# Fitting a helical minibinder to a helix-turn-helix protein

How does a small protein grip a surface where greasy side chains lie among charged ones? Covering leucine or methionine shelters it from water, but covering a neighboring lysine or glutamate can strip away water that the charge needs. That was the problem posed by our target, a helix-turn-helix type 11 domain-containing protein from a Flavobacteriales bacterium.

The target sequence: METIADYFSKDDKIAKLEKRISDYRLKVQVQRSQKDKAIIMRDAEKAKRIRTCNVLINLVSSGKLLLTTKEIADLCFVSEKSVREARARLNKLKI

The starting binder, with 65 residues and three helices: MSEEFIEELFEYLRDINDTRDIDRLYEELGGDPEYEEEYRRAKRAQQNFNDEFSRKLREILERQQ

This is the structural model for those sequences.
């Protein structure tokens, strides 16, 4: 029986790359100014919505879920344009 | 789609959106009282997202069955 982890292997690869980028961004933001702390808090919450969106896109692409672009956008509090752009990025990674 | 898959999916998504990560980030940034309002706002926003997401996704999946 396939586990849920097998379906999320693409998410793990993307998450690792995004974490490396986020770590570099965080280092730069901490060096800038303490008054940027509110922006860092907001960006961390937003990153979770993006990751959730990517998970749904991968599951739809693999045939495990049936969701429209509008449904994904509504679920993740993002625009349909953002969903289409995320789908394009994930397709370029060929995962 | 099996009930086991759906439950594993919701558990995985809940872990991604765990509010405790916001708590840890606030502590790493020094827990400055000046930013406490933004911390509380971010935590409430995450909780609201988690609640609305779960409700909406369950409705969509139920409609497909």
């Amino acid at each position: 029986m396939e586990t849920i982890a097998d379906y999320f292997s693409k998410d793990d690869k993307i998450a690792k790359l995004e974490k490396r980028i986020s770590d570099y961004r965080l280092k730069v933001q901490v060096q800038r100014s303490q008054k940027d702390k509110a922006i860092i808090m907001r960006d961390a919450e937003k990153a979770k919505r993006i990751r959730t969106c990517n998970v749904l896109i991968n599951l739809v692409s693999s045939g495990k879920l049936l969701l429209t672009t509008k449904e994904i956008a509504d679920l993740c509090f993002v625009s349909e344009k953002s969903v289409r752009e995320a789908r394009a990025r994930l397709n370029k990674l060929k995962i | 789609m099996s009930e086991e898959f759906i439950e594993e999916l919701f558990e995985y998504l809940r872990d991604i959106n765990d509010t405790r990560d916001i708590d840890r980030l606030y502590e790493e940034l020094g827990g400055d009282p000046e930013y406490e309002e933004e911390y509380r706002r971010a935590k409430r926003a995450q909780q609201n997202f988690n609640d609305e997401f779960s409700r909406k996704l369950r409705e969509i999946l139920e409609r497909q069955q």

All structures here came from models, and all effects on binding were computed from them rather than measured. Each step made one mutation in the working design, meaning the best binder so far, and was judged against it.

## 1. F49V

We began in the binder's third helix, where F49 lay against target residues R49, T52, C76 and F77. Changing it to valine was predicted to be harmful. V49 reached only F77, probably because its short branches could not span the patch the ring had covered. Phenylalanine stayed.

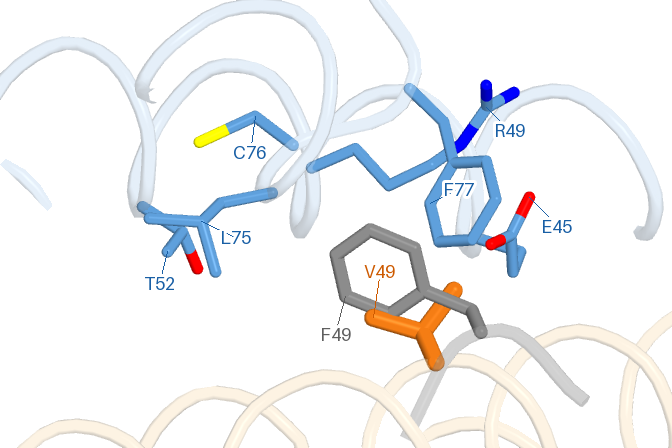
F49V, with the old side chain gray, the new one orange, and target residues including R49, T52, C76 and F77 blue. Each close-up shows one of several predicted models, with close polar atoms joined by dashes; some don't hold up in repeat predictions, and the text doesn't count them.

## 2. N17F

In the first helix, N17, which hydrogen-bonded to target T52, became phenylalanine. This was predicted to be helpful, and it entered the working design. The ring had no steady partner in this model, although binder I16 now touched T52, as F17 did in later models. Nonpolar cover may suit that threonine, but the contacts left the reason uncertain.

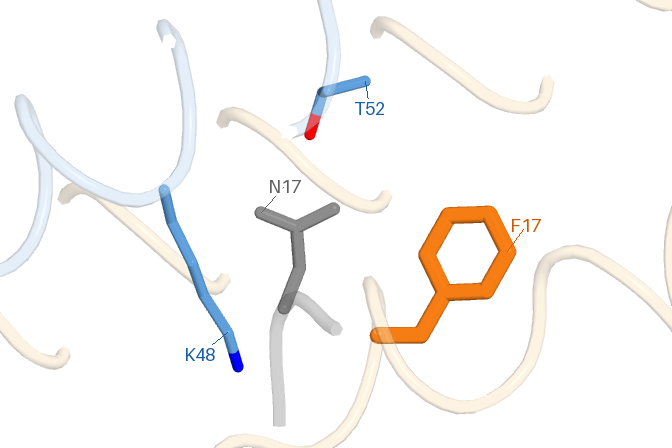
N17F beside target K48 and T52.

## 3. M1P

Next, proline replaced the binder's first residue, M1, which by then had no consistent target contact. The mutation was predicted to be helpful and was carried forward. P1 made no steady contact here either. Binder F5, L9 and Y12 gained packing while other contacts disappeared, so any benefit may have been indirect.

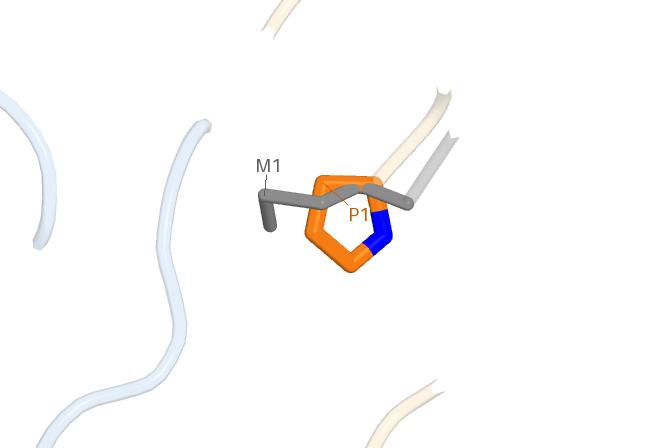
M1P, with the old binder laid onto the new pose and no target residue near enough to draw.

## 4. I22F

In the second helix, I22 touched target A44. What would phenylalanine do there? It was predicted to be helpful, and the working design took it on. F22 kept A44 and also reached target M41, E45 and K48. The larger ring probably covered more of this helix, including the carbon stems of its charged side chains.

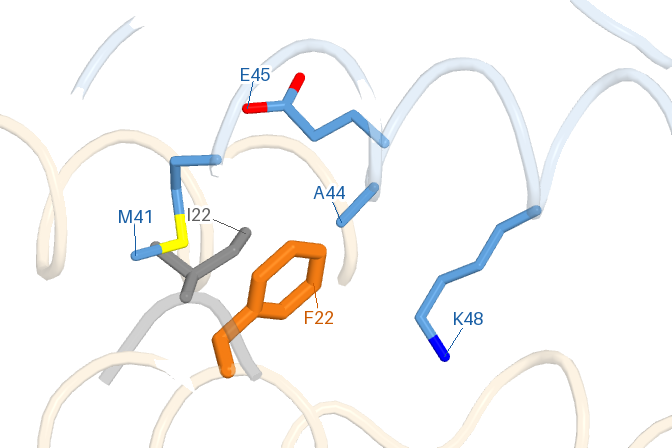
I22F with target M41, A44, E45 and K48.

## 5. Y35Q

Third-helix Y35 rested on target K37, A38 and M41 and hydrogen-bonded to the backbone of K37. Glutamine in its place was predicted to be harmless. Q35 retained only the packing against K37, suggesting that the ring's other contacts were dispensable. With nothing gained, tyrosine remained.

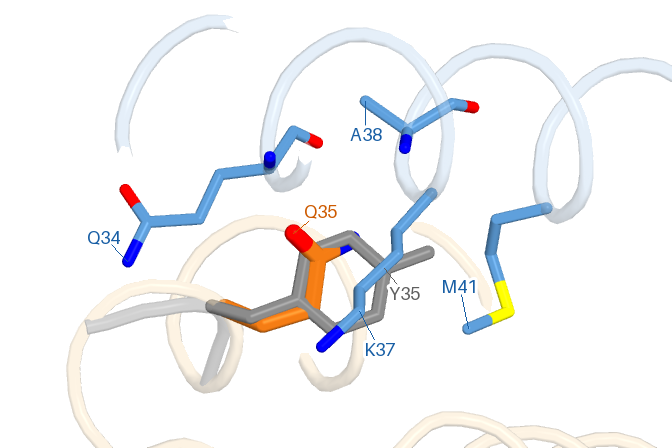
Y35Q near target Q34, K37, A38 and M41.

## 6. L29A

Second-helix L29 touched target K37 and I40, and its backbone hydrogen-bonded to K37. Trimming it to alanine was predicted to be harmless, though the mutation was not kept. A29 lost I40 but preserved both interactions with K37. A new salt bridge from binder D32 to that lysine may have compensated.

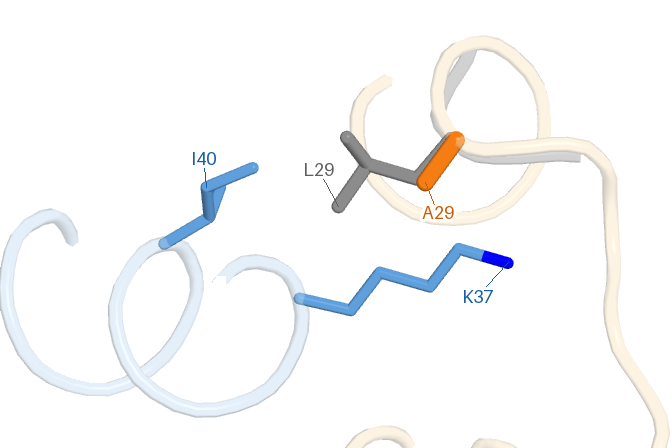
L29A alongside target K37 and I40.

## 7. D21R

On the same helix, D21 leaned against target K48 and formed a salt bridge with it. Arginine here was predicted to be very harmful, and aspartate stayed. R21 found no steady partner, and binder F22 also lost contact with K48. A long, positive side chain probably repelled the lysine and disturbed the packing around it.

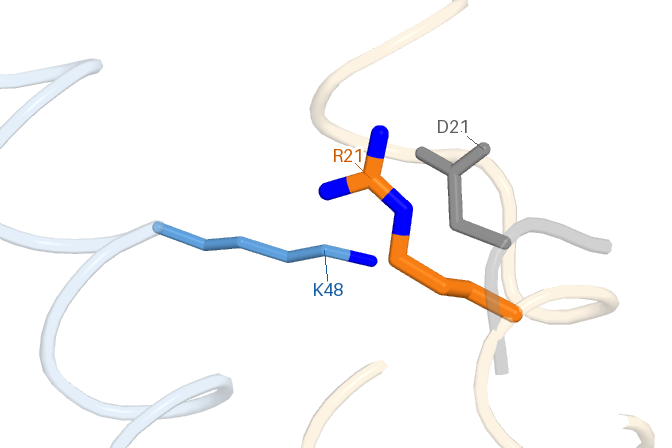
D21R with target K48.

## 8. R63K

Near the end of the third helix, R63 had no regular contact with the target. Exchanging it for lysine was predicted to be harmless and left the working design unchanged. K63 likewise had no partner, so the target presumably saw little difference between two positive residues.

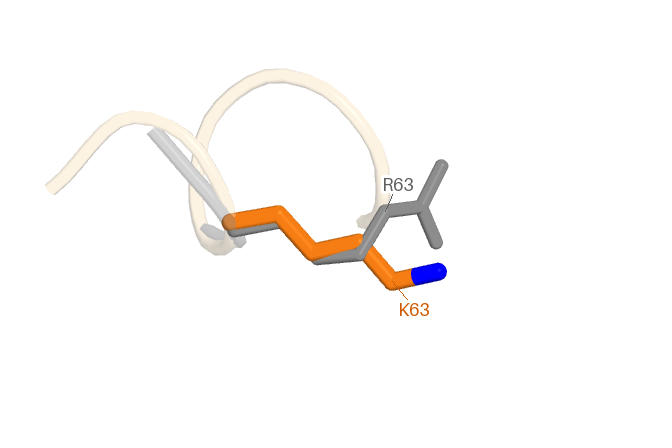
R63K, with the old binder overlaid on the new pose and no target residue within drawing range.

## 9. F53Y

Third-helix F53 sat against target T52, L56 and L75. Tyrosine added a single hydroxyl, and that addition was predicted to be harmful. Y53 kept those neighbors, touched target C76 and hydrogen-bonded to the backbone of T52. Even so, burying a polar group in this largely nonpolar patch may have cost more than the bond repaid. F53 was retained.

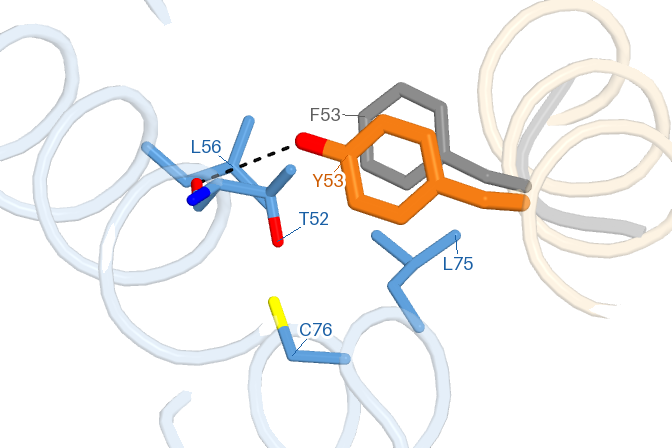
F53Y among target T52, L56, L75 and C76, with the old binder laid onto the new pose.

## 10. F5Y

In the first helix, F5 contacted target L59, K64 and L65. Its conversion to tyrosine was predicted to be strongly harmful and was dropped. Y5 hydrogen-bonded to the backbone of K64 but gave up the ring's former packing. Satisfying the hydroxyl apparently came at the expense of useful hydrophobic contact.

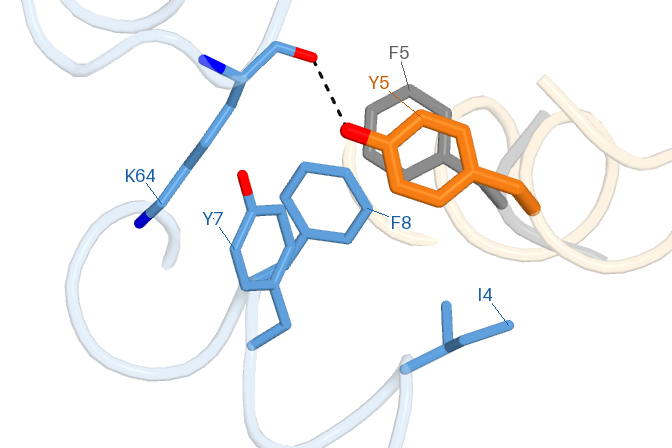
F5Y with target I4, Y7, F8 and K64, the old binder overlaid on the new pose.

## 11. K56L

Back in the third helix, K56 hydrogen-bonded to the backbone of target D74. Leucine was predicted to be harmless there. It settled against target D74 and L75, seemingly an even trade of a polar bond for packing. The working design kept lysine.

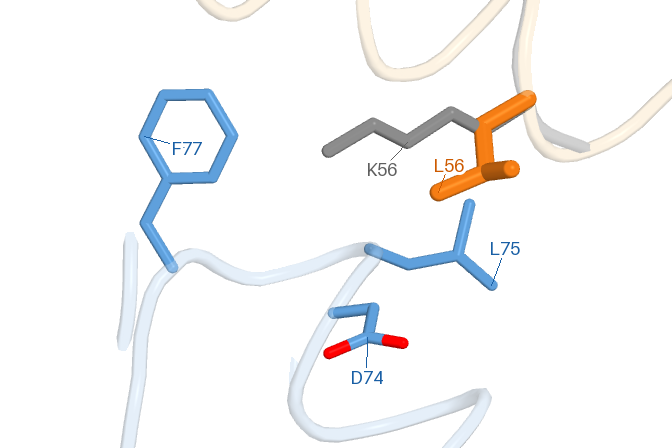
K56L near target D74, L75 and F77.

## 12. D21A

We returned to binder D21, still paired with target K48, and this time it became alanine. The change was predicted to be harmless but was not adopted. A21 only grazed the lysine. The salt bridge therefore looked dispensable, and arginine's earlier penalty more likely came from the charge or bulk it introduced.

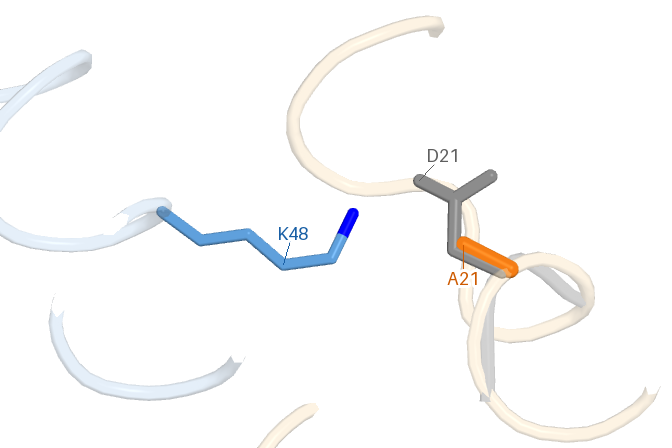
D21A beside target K48, with the old binder laid onto the new pose.

## 13. I16M

First-helix I16 lay against target K48 and R51, with its backbone hydrogen-bonded to K48. Methionine was predicted to be harmful, so isoleucine stayed. M16 kept the bond and touched target R51, T52 and V55, but binder F5 and L9 both lost target L59. The longer, more flexible chain may have shifted how the helix sat.

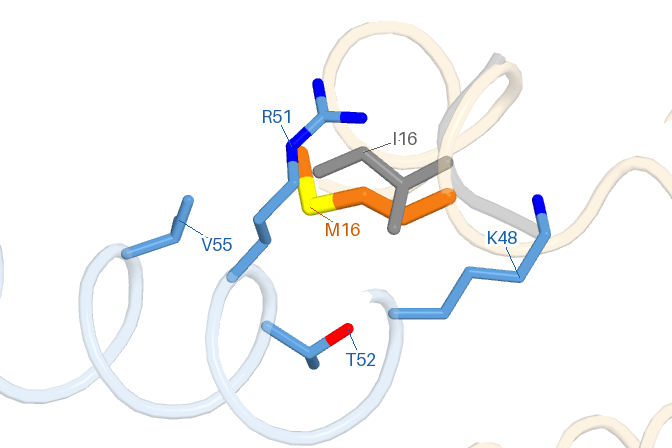
I16M with target K48, R51, T52 and V55.

## 14. Q46A

Midway along the third helix, Q46 now rested against target K48. Shortening it to alanine was predicted to be very harmful, and glutamine remained. A46 scarcely reached target E45 or K48, and first-helix contacts rearranged too. Glutamine's length probably helped seat the binder, while its polar tip suited the charged surroundings.

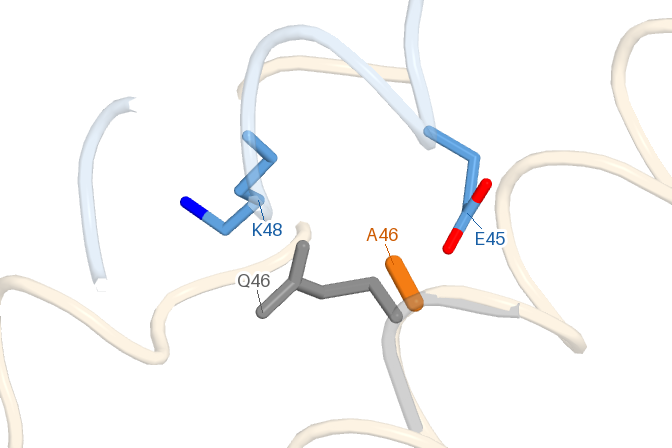
Q46A near target E45 and K48, with the old binder overlaid on the new pose.

## 15. F53L

Binder F53, against target T52, L56 and L75, next became leucine, another hydrophobic residue. This was predicted to be severely harmful and was discarded. Of those partners, only L75 remained in reach. Greasiness alone seemed insufficient without the ring's size and shape.

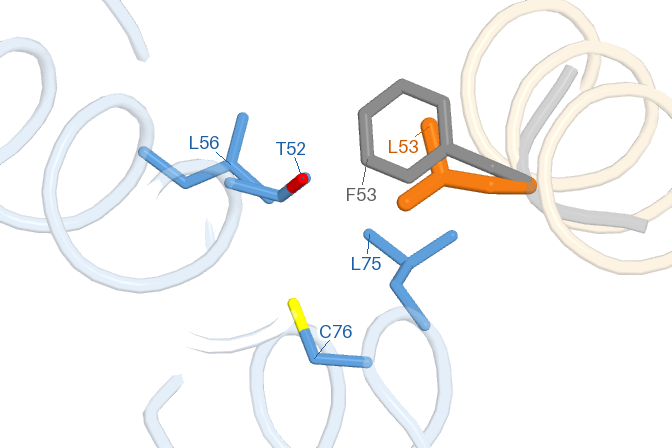
F53L with target T52, L56, L75 and C76.

## 16. F53K

Lysine then replaced the same ring at target T52, L56 and L75. The prediction was again strongly harmful, and F53 stayed. K53 touched only L75. Its slender chain probably filled the space poorly while bringing a charge toward a nonpolar patch.

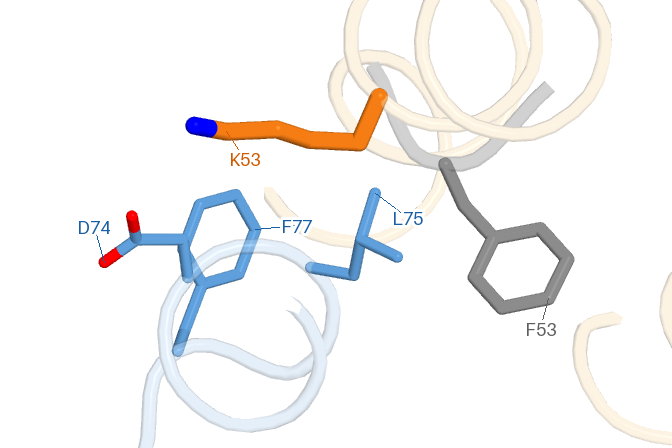
F53K near target D74, L75 and F77, with the old binder laid onto the new pose.

## 17. Y35F

Binder Y35 still lay on target K37, A38 and M41, hydrogen-bonded to the K37 backbone. Removing its hydroxyl to give phenylalanine was predicted to be harmless. F35 preserved the packing without the bond, which suggested, as glutamine had, that the bond contributed little. Tyrosine was kept.

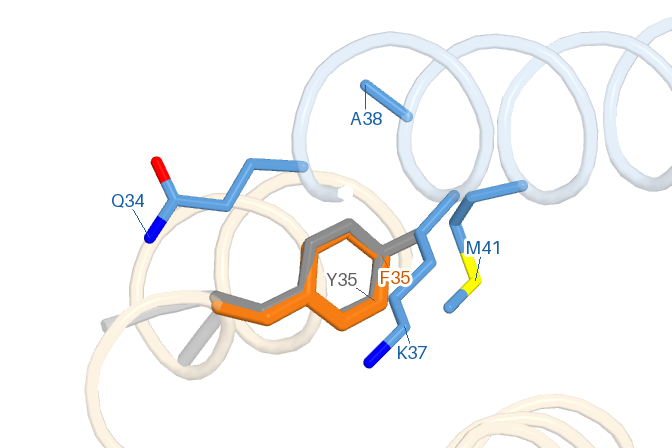
Y35F beside target Q34, K37, A38 and M41.

## What this target wanted

The best design carried M1P, N17F and I22F, and was predicted to be far better than the start, with a confidently modelled interface.

Its sequence: PSEEFIEELFEYLRDIFDTRDFDRLYEELGGDPEYEEEYRRAKRAQQNFNDEFSRKLREILERQQ

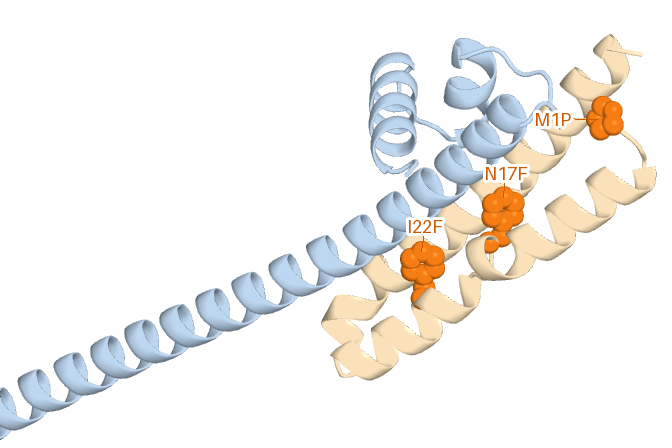
The final complex, with the target pale blue, the binder pale orange and the side chains that differ from the start as orange spheres.

So what should we take away? The predictions favored phenylalanines on all three binder helices: F5 against target L59, K64 and L65; F22 across target M41, A44, E45 and K48; F49 over target R49, T52, C76 and F77; and F53 against target T52, L56 and L75. They also favored P1 and F17 in the binder, for less obvious reasons.

Around target K48, they preferred branched isoleucine to methionine at binder position 16 and glutamine to alanine at 46, and accepted either aspartate or alanine at 21. Binder positions 29, 35, 56 and 63 tolerated the replacements tried.

The things to avoid, by these predictions, were smaller side chains at binder positions 49 and 53, ring hydroxyls at 5 and 53, and positive residues at 21 and 53. Across this modelled interface, well-fitted packing appeared to matter more than any single hydrogen bond or salt bridge tested.